# Side-chain replacements in a minibinder against a GTP-binding protein

The target is a GTP-binding protein from Pseudomonadota, or possibly one domain of it.

Target sequence: MQVDHHDLYQEFPEFKDAIEALKTSNAYFARQFASYSRLTGKVEDLEEHDMPVADFTMEDMKKQRVKLKDEIYHLLLAFRAGQQSVKA

Starting sequence of the 92-residue minibinder: SKEPYQALKYAKLIALFQVIDTEEGFKKLKKVVNDLLEIVKKYGDEWLREFMIKYLKFLIESLEEKIKNGEAEDFEIEELKFAKEMLKEVEQ

This is the structural model for those sequences.
């Protein structure tokens, strides 16, 4: 069975520890992570139940999800860079 | 990418994530946010501009909630003013 992989842990396996750390320590990151999860759930629910929504509404939610994923990725990159550069 | 400013951008983002909720932390926040704004203006980094808009809106919402609940310290009232000023500047 093919599973649609919009789980951020699956999409960023190399950042598992960073995701856990930032979810706990940074309120902004926690909000963005939760927003991605909620939006993913909305999109999957609408697709699974064939709910009558305008096509541009579904496309807009998918675009917002892509933007959230991109932002989360850059925040994870910044976190990793900080971890590697701290020697004190 | 190896853009000359990328290391500076990431260093400032790291500093932003390390800011703590104290008056001393607010002084650091002011410097870091202004440095990030300079990067946006100098290099035209649209990703960073959009991130700063989202971050500043989040900060404003959080501070307004603290004020509503009577939990805000004096420096957090000034922090709210600062965040609103910076949001206006980055949205220009």
């Amino acid at each position: 069975m093919q599973v649609d992989h919009h789980d951020l842990y699956q999409e960023f396996p190399e950042f598992k520890d960073a995701i856990e750390a930032l979810k706990t320590s940074n309120a902004y990151f926690a909000r963005q992570f939760a927003s991605y999860s909620r939006l993913t759930g909305k999109v999957e629910d609408l697709e699974e139940h064939d709910m009558p929504v305008a096509d541009f509404t579904m496309e807009d939610m998918k675009k917002q999800r892509v933007k959230l994923k991109d932002e989360i990725y850059h925040l994870l990159l910044a976190f990793r860079a900080g971890q590697q550069s701290v020697k004190a | 990418s190896k853009e000359p400013y990328q290391a500076l951008k990431y260093a400032k983002l790291i500093a932003l994530f390390q800011v703590i909720d104290t008056e001393e932390g607010f002084k650091k926040l002011k410097k870091v946010v202004n440095d990030l704004l300079e990067i946006v203006k100098k290099y035209g980094d649209e990703w960073l501009r959009e991130f700063m808009i989202k971050y500043l809106k989040f900060l404003i919402e959080s501070l307004e909630e603290k004020i509503k609940n009577g939990e805000a310290e004096d420096f957090e009232i000034e922090e709210l003013k600062f965040a609103k000023e910076m949001l206006k500047e980055v949205e220009q």

All structures and outcomes here are computational predictions about the binding interface, not measurements.

## Binder helix 3 and the neighbouring contacts of helix 1

Q: True or false: F58L is predicted to make the starting design a weaker binder of the target.

A: True, predicted binding weakens. F58, in binder helix 3, rests against target A27, Y28 and R31, whereas the leucine mutant cannot be placed on the target with confidence. Leucine is still hydrophobic, but it may be too small to cover the surface a flat ring spans. The starting sequence remains the working design, meaning the best so far and the one on which the next mutant is built.

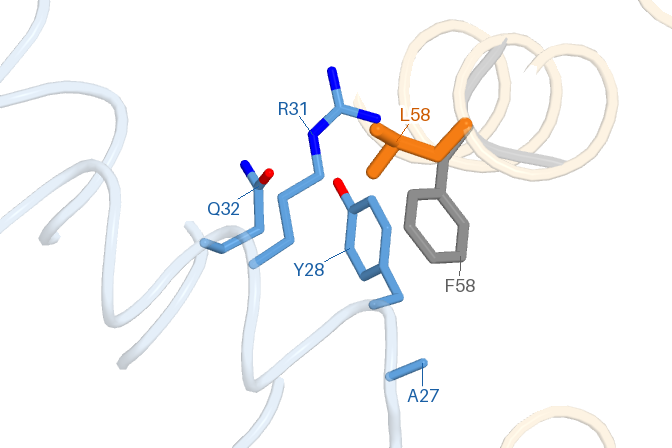
F58L, overlaid on the earlier pose near target A27, Y28 and R31, with the old side chain gray, the new one orange and target residues blue. Here and below, any dashes link polar atoms that lie close in one sampled model; some don't hold up in repeat predictions, and the text doesn't count them.

Q: True or false: relative to the working design, K54Y with E61H would favor binding.

A: False; the pair is expected to disfavor binding. In helix 3, binder K54 forms a salt bridge with target E71, and binder E61 forms another with target R31. The mutant has no reliable bound model. Removing both complementary charges is a plausible cause, though neither replacement is tested alone.

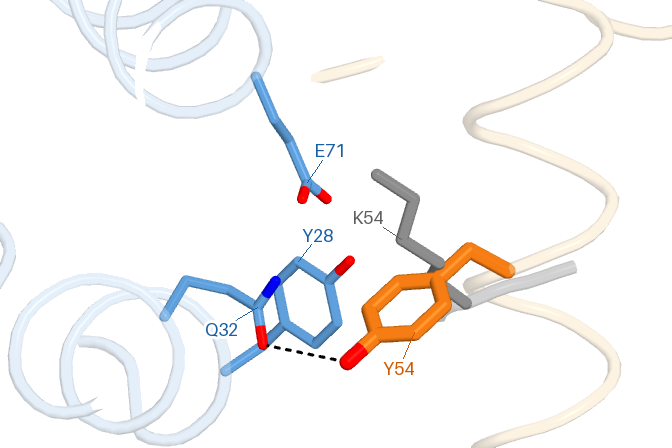
K54Y beside target Y28, Q32 and E71.

Q: How does the mutant with Y10M, I14E, Y55F and E61Q fare against the working design?

A: It fares worse in the prediction, and its placement is uncertain. In helix 1 of the working design, Y10 touches target A78, and I14 touches target A78, A81 and G82. In helix 3, Y55 meets target Y28 and E61 pairs with target R31. Putting a charge beside a nonpolar patch while neutralizing a salt bridge could hurt, but the individual effects cannot be separated.

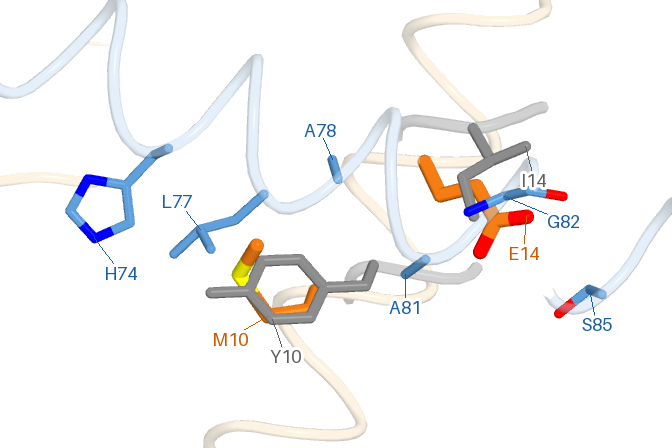
I14E and Y10M near target H74, L77, A78, A81 and G82.

Q: Which better describes the mutant with F51H and K54Y: a stronger predicted binder than the working design, or a weaker one?

A: A weaker one, by prediction. Binder F51 sits against target Y28, E71 and L75, and binder K54 pairs with that same glutamate. Histidine makes the ring smaller and more polar, while tyrosine removes the positive charge. Either change could explain why no dependable bound arrangement emerges.

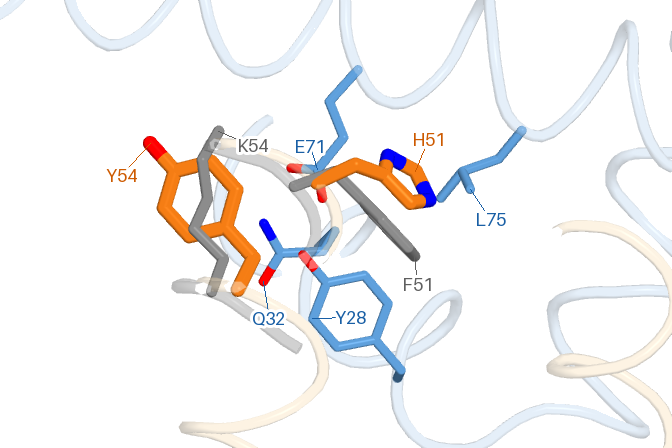
K54Y and F51H, overlaid on the earlier pose, with target Y28, E71 and L75.

Q: True or false: W47Y weakens modelled binding.

A: True, modelled binding is weaker. W47, in binder helix 3, hydrogen-bonds to target D70 and lies against target E71 and H74. Tyrosine can also donate a hydrogen bond, yet this mutant has no well-defined position on the target. The breadth of tryptophan's double ring, or the location of its donor, probably matters.

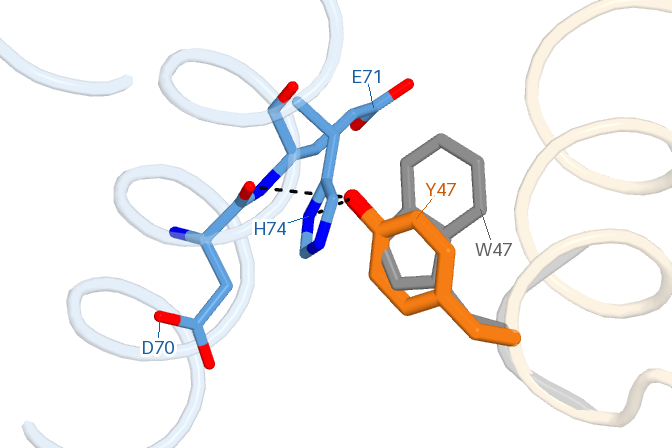
W47Y with target D70, E71 and H74.

Q: True or false: combining Y10I, F51S, F58V and E61R would favor binding over the working design.

A: False; the combination is predicted to disfavor binding, and its contacts are unresolved. It removes the binder rings that meet target A78 (Y10) and surround target Y28 (F51 and F58). It also puts a positive charge where binder E61 pairs with target R31. Lost packing and charge repulsion are both reasonable suspects.

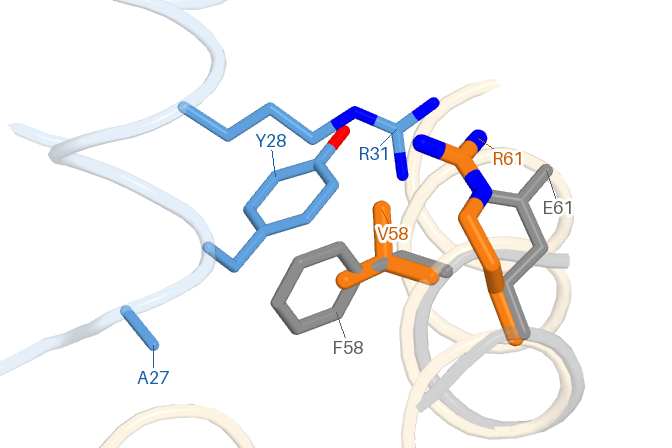
F58V and E61R, overlaid on the earlier pose, near target A27, Y28 and R31.

Q: Briefly, how does W47Y with F51I compare with the working design?

A: It is predicted to fare worse. Together, binder W47 and F51 cover target Y28, E71, H74 and L75, and with both made smaller the model settles on no trustworthy complex. W47Y is already unfavorable alone, so this shows only that isoleucine at 51 does not rescue it.

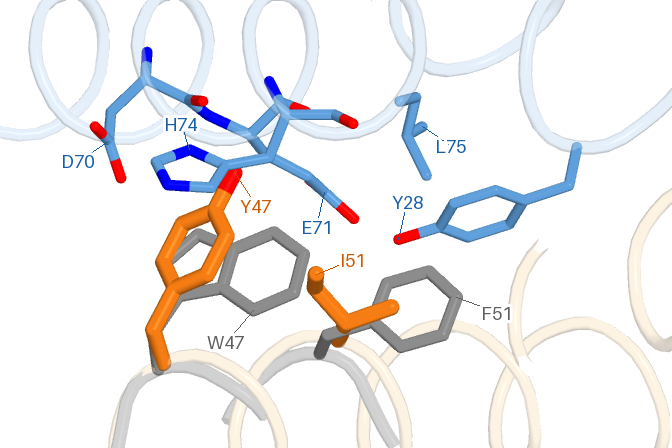
W47Y and F51I, overlaid on the earlier pose, with target Y28, D70, E71, H74 and L75.

Q: Is the mutant with Y10F, I14N, W47L and F58R a stronger predicted binder than the working design, or a weaker one?

A: A weaker predicted binder, with no clear docking position. Asparagine brings polarity to the site facing target A78, A81 and G82. Leucine cannot make tryptophan's hydrogen bond to target D70, and arginine puts a like charge near target R31. Any of these may contribute, masking the effect of the milder Y10F.

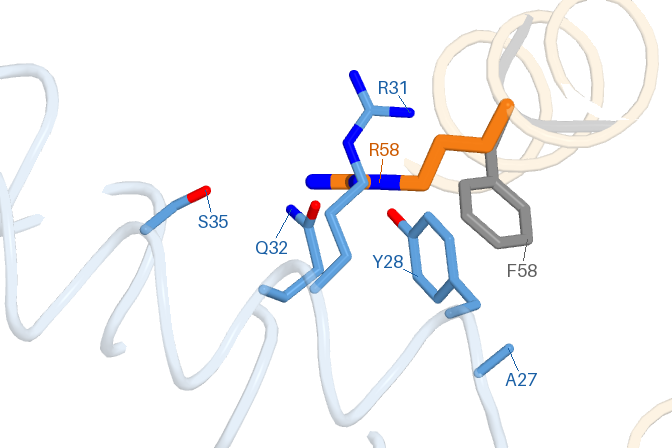
F58R, overlaid on the earlier pose, near target A27, Y28 and R31.

Q: True or false: Y10F, F17W, F51V and E61D together make a weaker binder in the model.

A: True, computed binding weakens. Binder F17, in helix 1, and F51 both touch target L75; here one grows while the other shrinks. Aspartate keeps the charge that pairs with target R31 but shortens its reach, and the ring beside target A78 loses its hydroxyl. The new contacts are too uncertain to identify a cause.

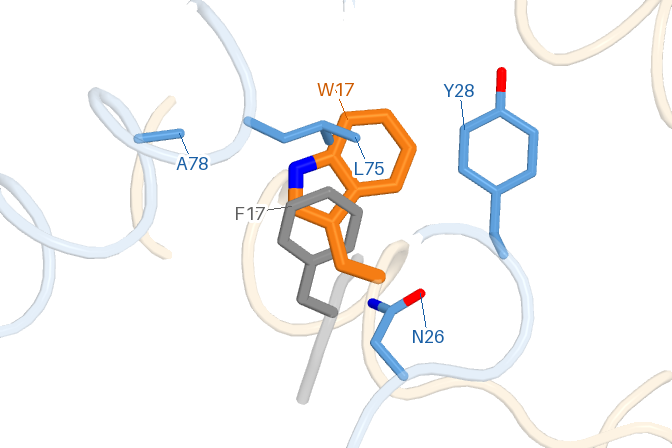
F17W among target N26, Y28, L75 and A78.

Q: True or false: relative to the working design, F51Y would favor binding.

A: False; it is expected to disfavor binding. Adding just a hydroxyl to the ring that meets target Y28, E71 and L75 leaves the binder without a convincing placement. The site may be too snug for the extra atom, or may bury it without a hydrogen-bond partner.

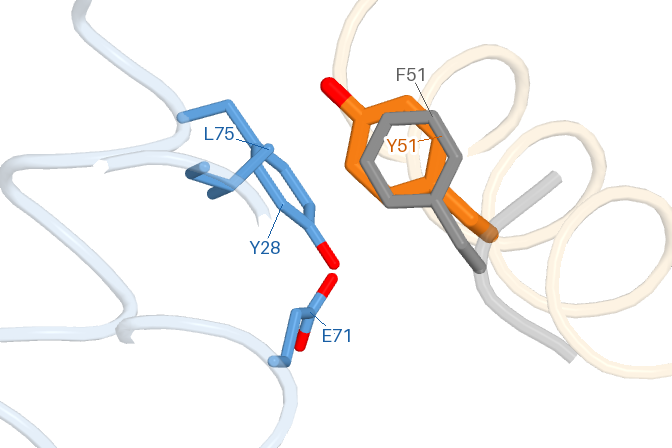
F51Y with target Y28, E71 and L75.

Q: How does the mutant with W47H and K54M fare, compared with the working design?

A: It fares worse in the model, which cannot position it reliably. Histidine offers less surface than tryptophan to target E71 and H74. Methionine resembles lysine in length but cannot form its salt bridge with target E71, so both replacements may undermine contact with the same glutamate.

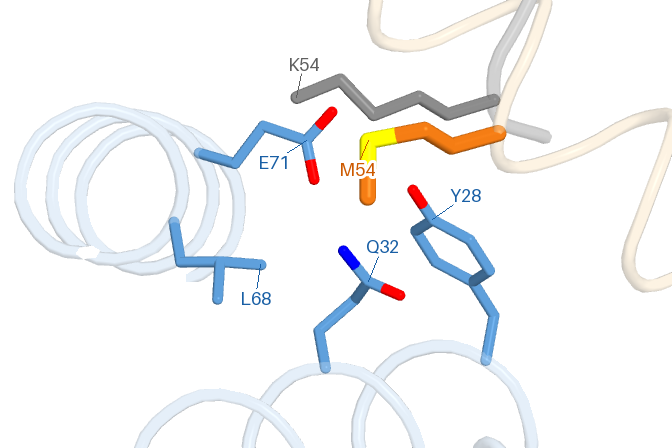
K54M near target Y28, Q32, L68 and E71.

Q: Which better describes W47K with K54L: stronger predicted binding than the working design, or weaker?

A: Weaker predicted binding, with the bound geometry in doubt. Lysine at binder position 47 might seem to suit the acidic target D70 and E71, but it apparently cannot make up for removing both the large ring and the charge at 54. The working design is still the starting sequence.

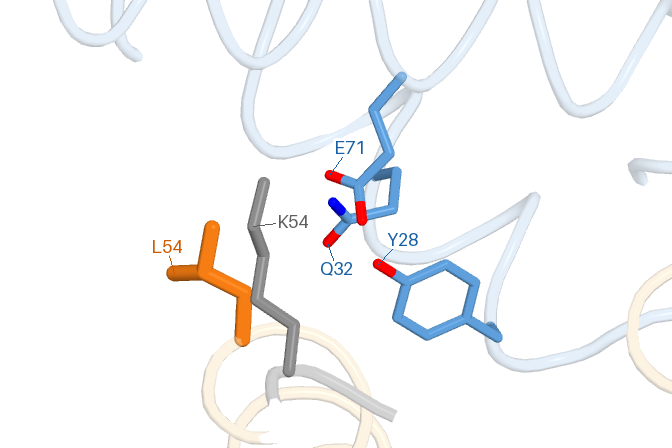
K54L beside target Y28, Q32 and E71.

## Binder helix 1 along target A78 to Q83

Q: True or false: I14Y is predicted to make the working design a weaker binder.

A: False, it becomes a far stronger predicted binder. Isoleucine touches the small target residues A78, A81 and G82, whereas tyrosine lies against target F79, G82 and Q83. Binder F17 also gains contact with target F79. Glycine has no side chain, so target G82 probably leaves a shallow hollow that a flat ring covers well. I14Y enters the working design.

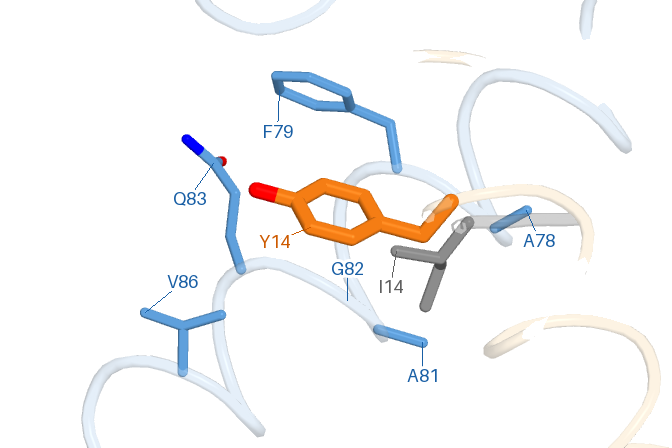
I14Y with target A78, F79, A81, G82 and Q83.

## Around target N26, Y28 and L75

Q: True or false: adding L16N, F51W, K54F and F58W to the working design would favor binding.

A: False; it is predicted to disfavor binding greatly, and no credible complex results. L16, in binder helix 1, only grazes target N26. Binder F51, K54 and F58 all touch target Y28 in the working design, so bulkier rings there may crowd one another. K54F also removes the charge that pairs with target E71. No single replacement can be blamed, and none is kept.

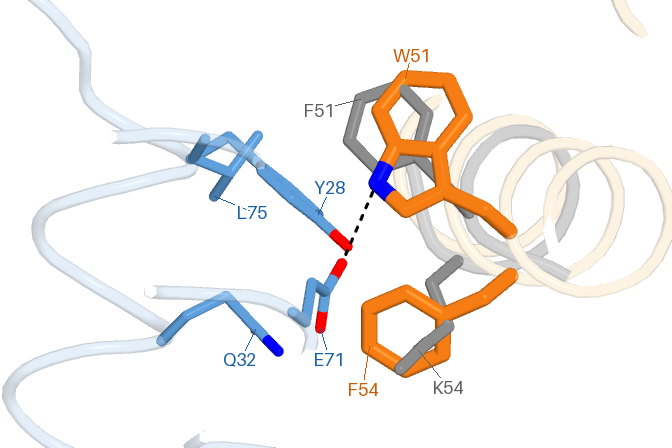
F51W and K54F near target Y28, Q32, E71 and L75.

Q: How does Y55Q fare compared with the working design?

A: It fares far worse in the prediction. Glutamine still touches target Y28, as tyrosine does, while binder Y10 loses contact with target L77. These changes do not fully explain so large a drop, though an aromatic ring may pack against target Y28 better than a flexible, polar amide. Y55 stays.

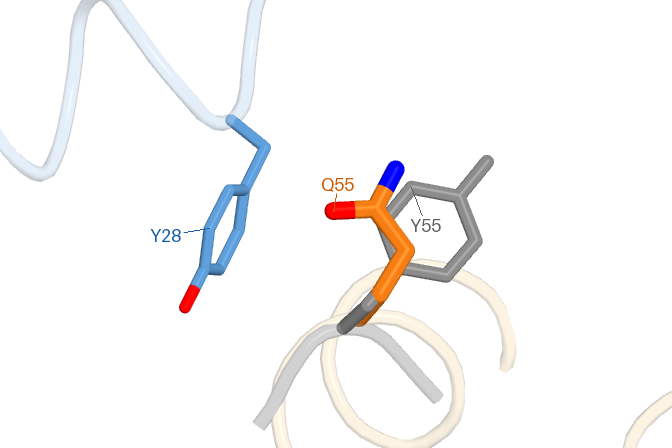
Y55Q beside target Y28.

Q: Does F17V with Y55W give a stronger predicted binder than the working design, or a weaker one?

A: A stronger one, as modelled. Binder F17 touches target L22, L75, A78 and F79. Valine keeps only L22 among these and adds a backbone hydrogen bond to target N26. Tryptophan at 55 preserves an aromatic contact with target Y28.

Elsewhere, binder Y10 gains a hydrogen bond to target H74, and binder Y14 gains one to target Q83 along with contact with target A78. Binder L13 loses contact with target A78, and binder K54 with target Y28. Helix 1 may be settling differently around the smaller residue, but neither replacement can take the credit alone. Both enter the working design.

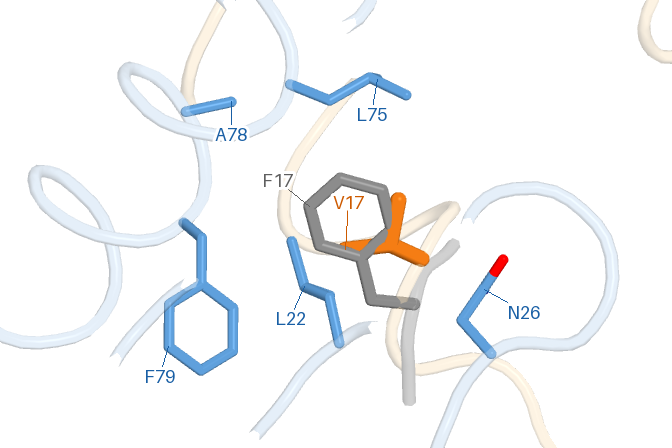
F17V among target L22, N26, L75, A78 and F79.

Q: True or false: P4A, V17L, K54R and W55Y together weaken predicted binding.

A: False, predicted binding strengthens. Leucine at 17 keeps valine's contact with target L22 and the backbone hydrogen bond to target N26, and also reaches target L75 and F79. Binder L13 regains target A78, while binder Y10 stops packing against target H74 but keeps its hydrogen bond.

Arginine at 54 maintains the salt bridge with target E71, and the restored Y55 still meets target Y28. Position 4, in binder helix 1, has no consistent target contact before or after. Fuller packing by leucine is a plausible explanation, though it is not isolated. All four replacements are carried forward.

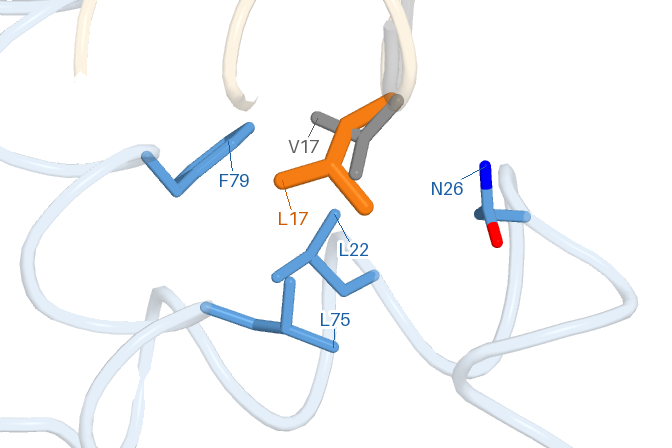
V17L with target L22, N26, L75 and F79.

## The whole interface

This last mutant is the best design overall, with a confidently modelled interface and far better predicted binding than the start. It differs from the start by P4A, I14Y, F17L and K54R.

Final sequence: SKEAYQALKYAKLYALLQVIDTEEGFKKLKKVVNDLLEIVKKYGDEWLREFMIRYLKFLIESLEEKIKNGEAEDFEIEELKFAKEMLKEVEQ

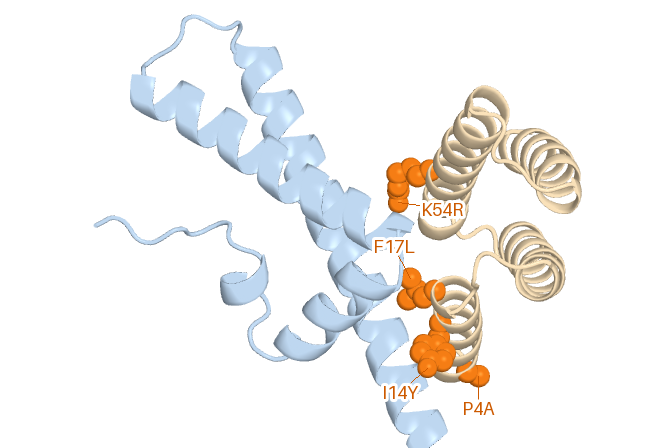
The final complex, with the target pale blue, the binder pale orange and side chains that differ from the start as orange spheres.

On binder helix 1, the predictions favor tyrosine at 14, lying over target G82 and hydrogen-bonding to target Q83. This is the only gain traced to a single replacement. At 17 they favor, alongside other changes, a medium-sized aliphatic residue such as leucine against target L22, L75 and F79. Binder Y10 and L13 complete the packing around target A78.

On binder helix 3, they favor an aromatic face: W47 by target D70 and H74, F51 between target Y28 and L75, tyrosine or tryptophan at 55 against target Y28, and F58 across target A27, Y28 and R31. The favored designs also keep lysine or arginine at 54 for target E71 and glutamate at 61 for target R31, although neither charge is tested alone.

The predictions argue against smaller side chains at binder positions 47 and 58, an added hydroxyl at 51, glutamine at 55, and combinations that remove salt bridges or add several bulky rings around target Y28.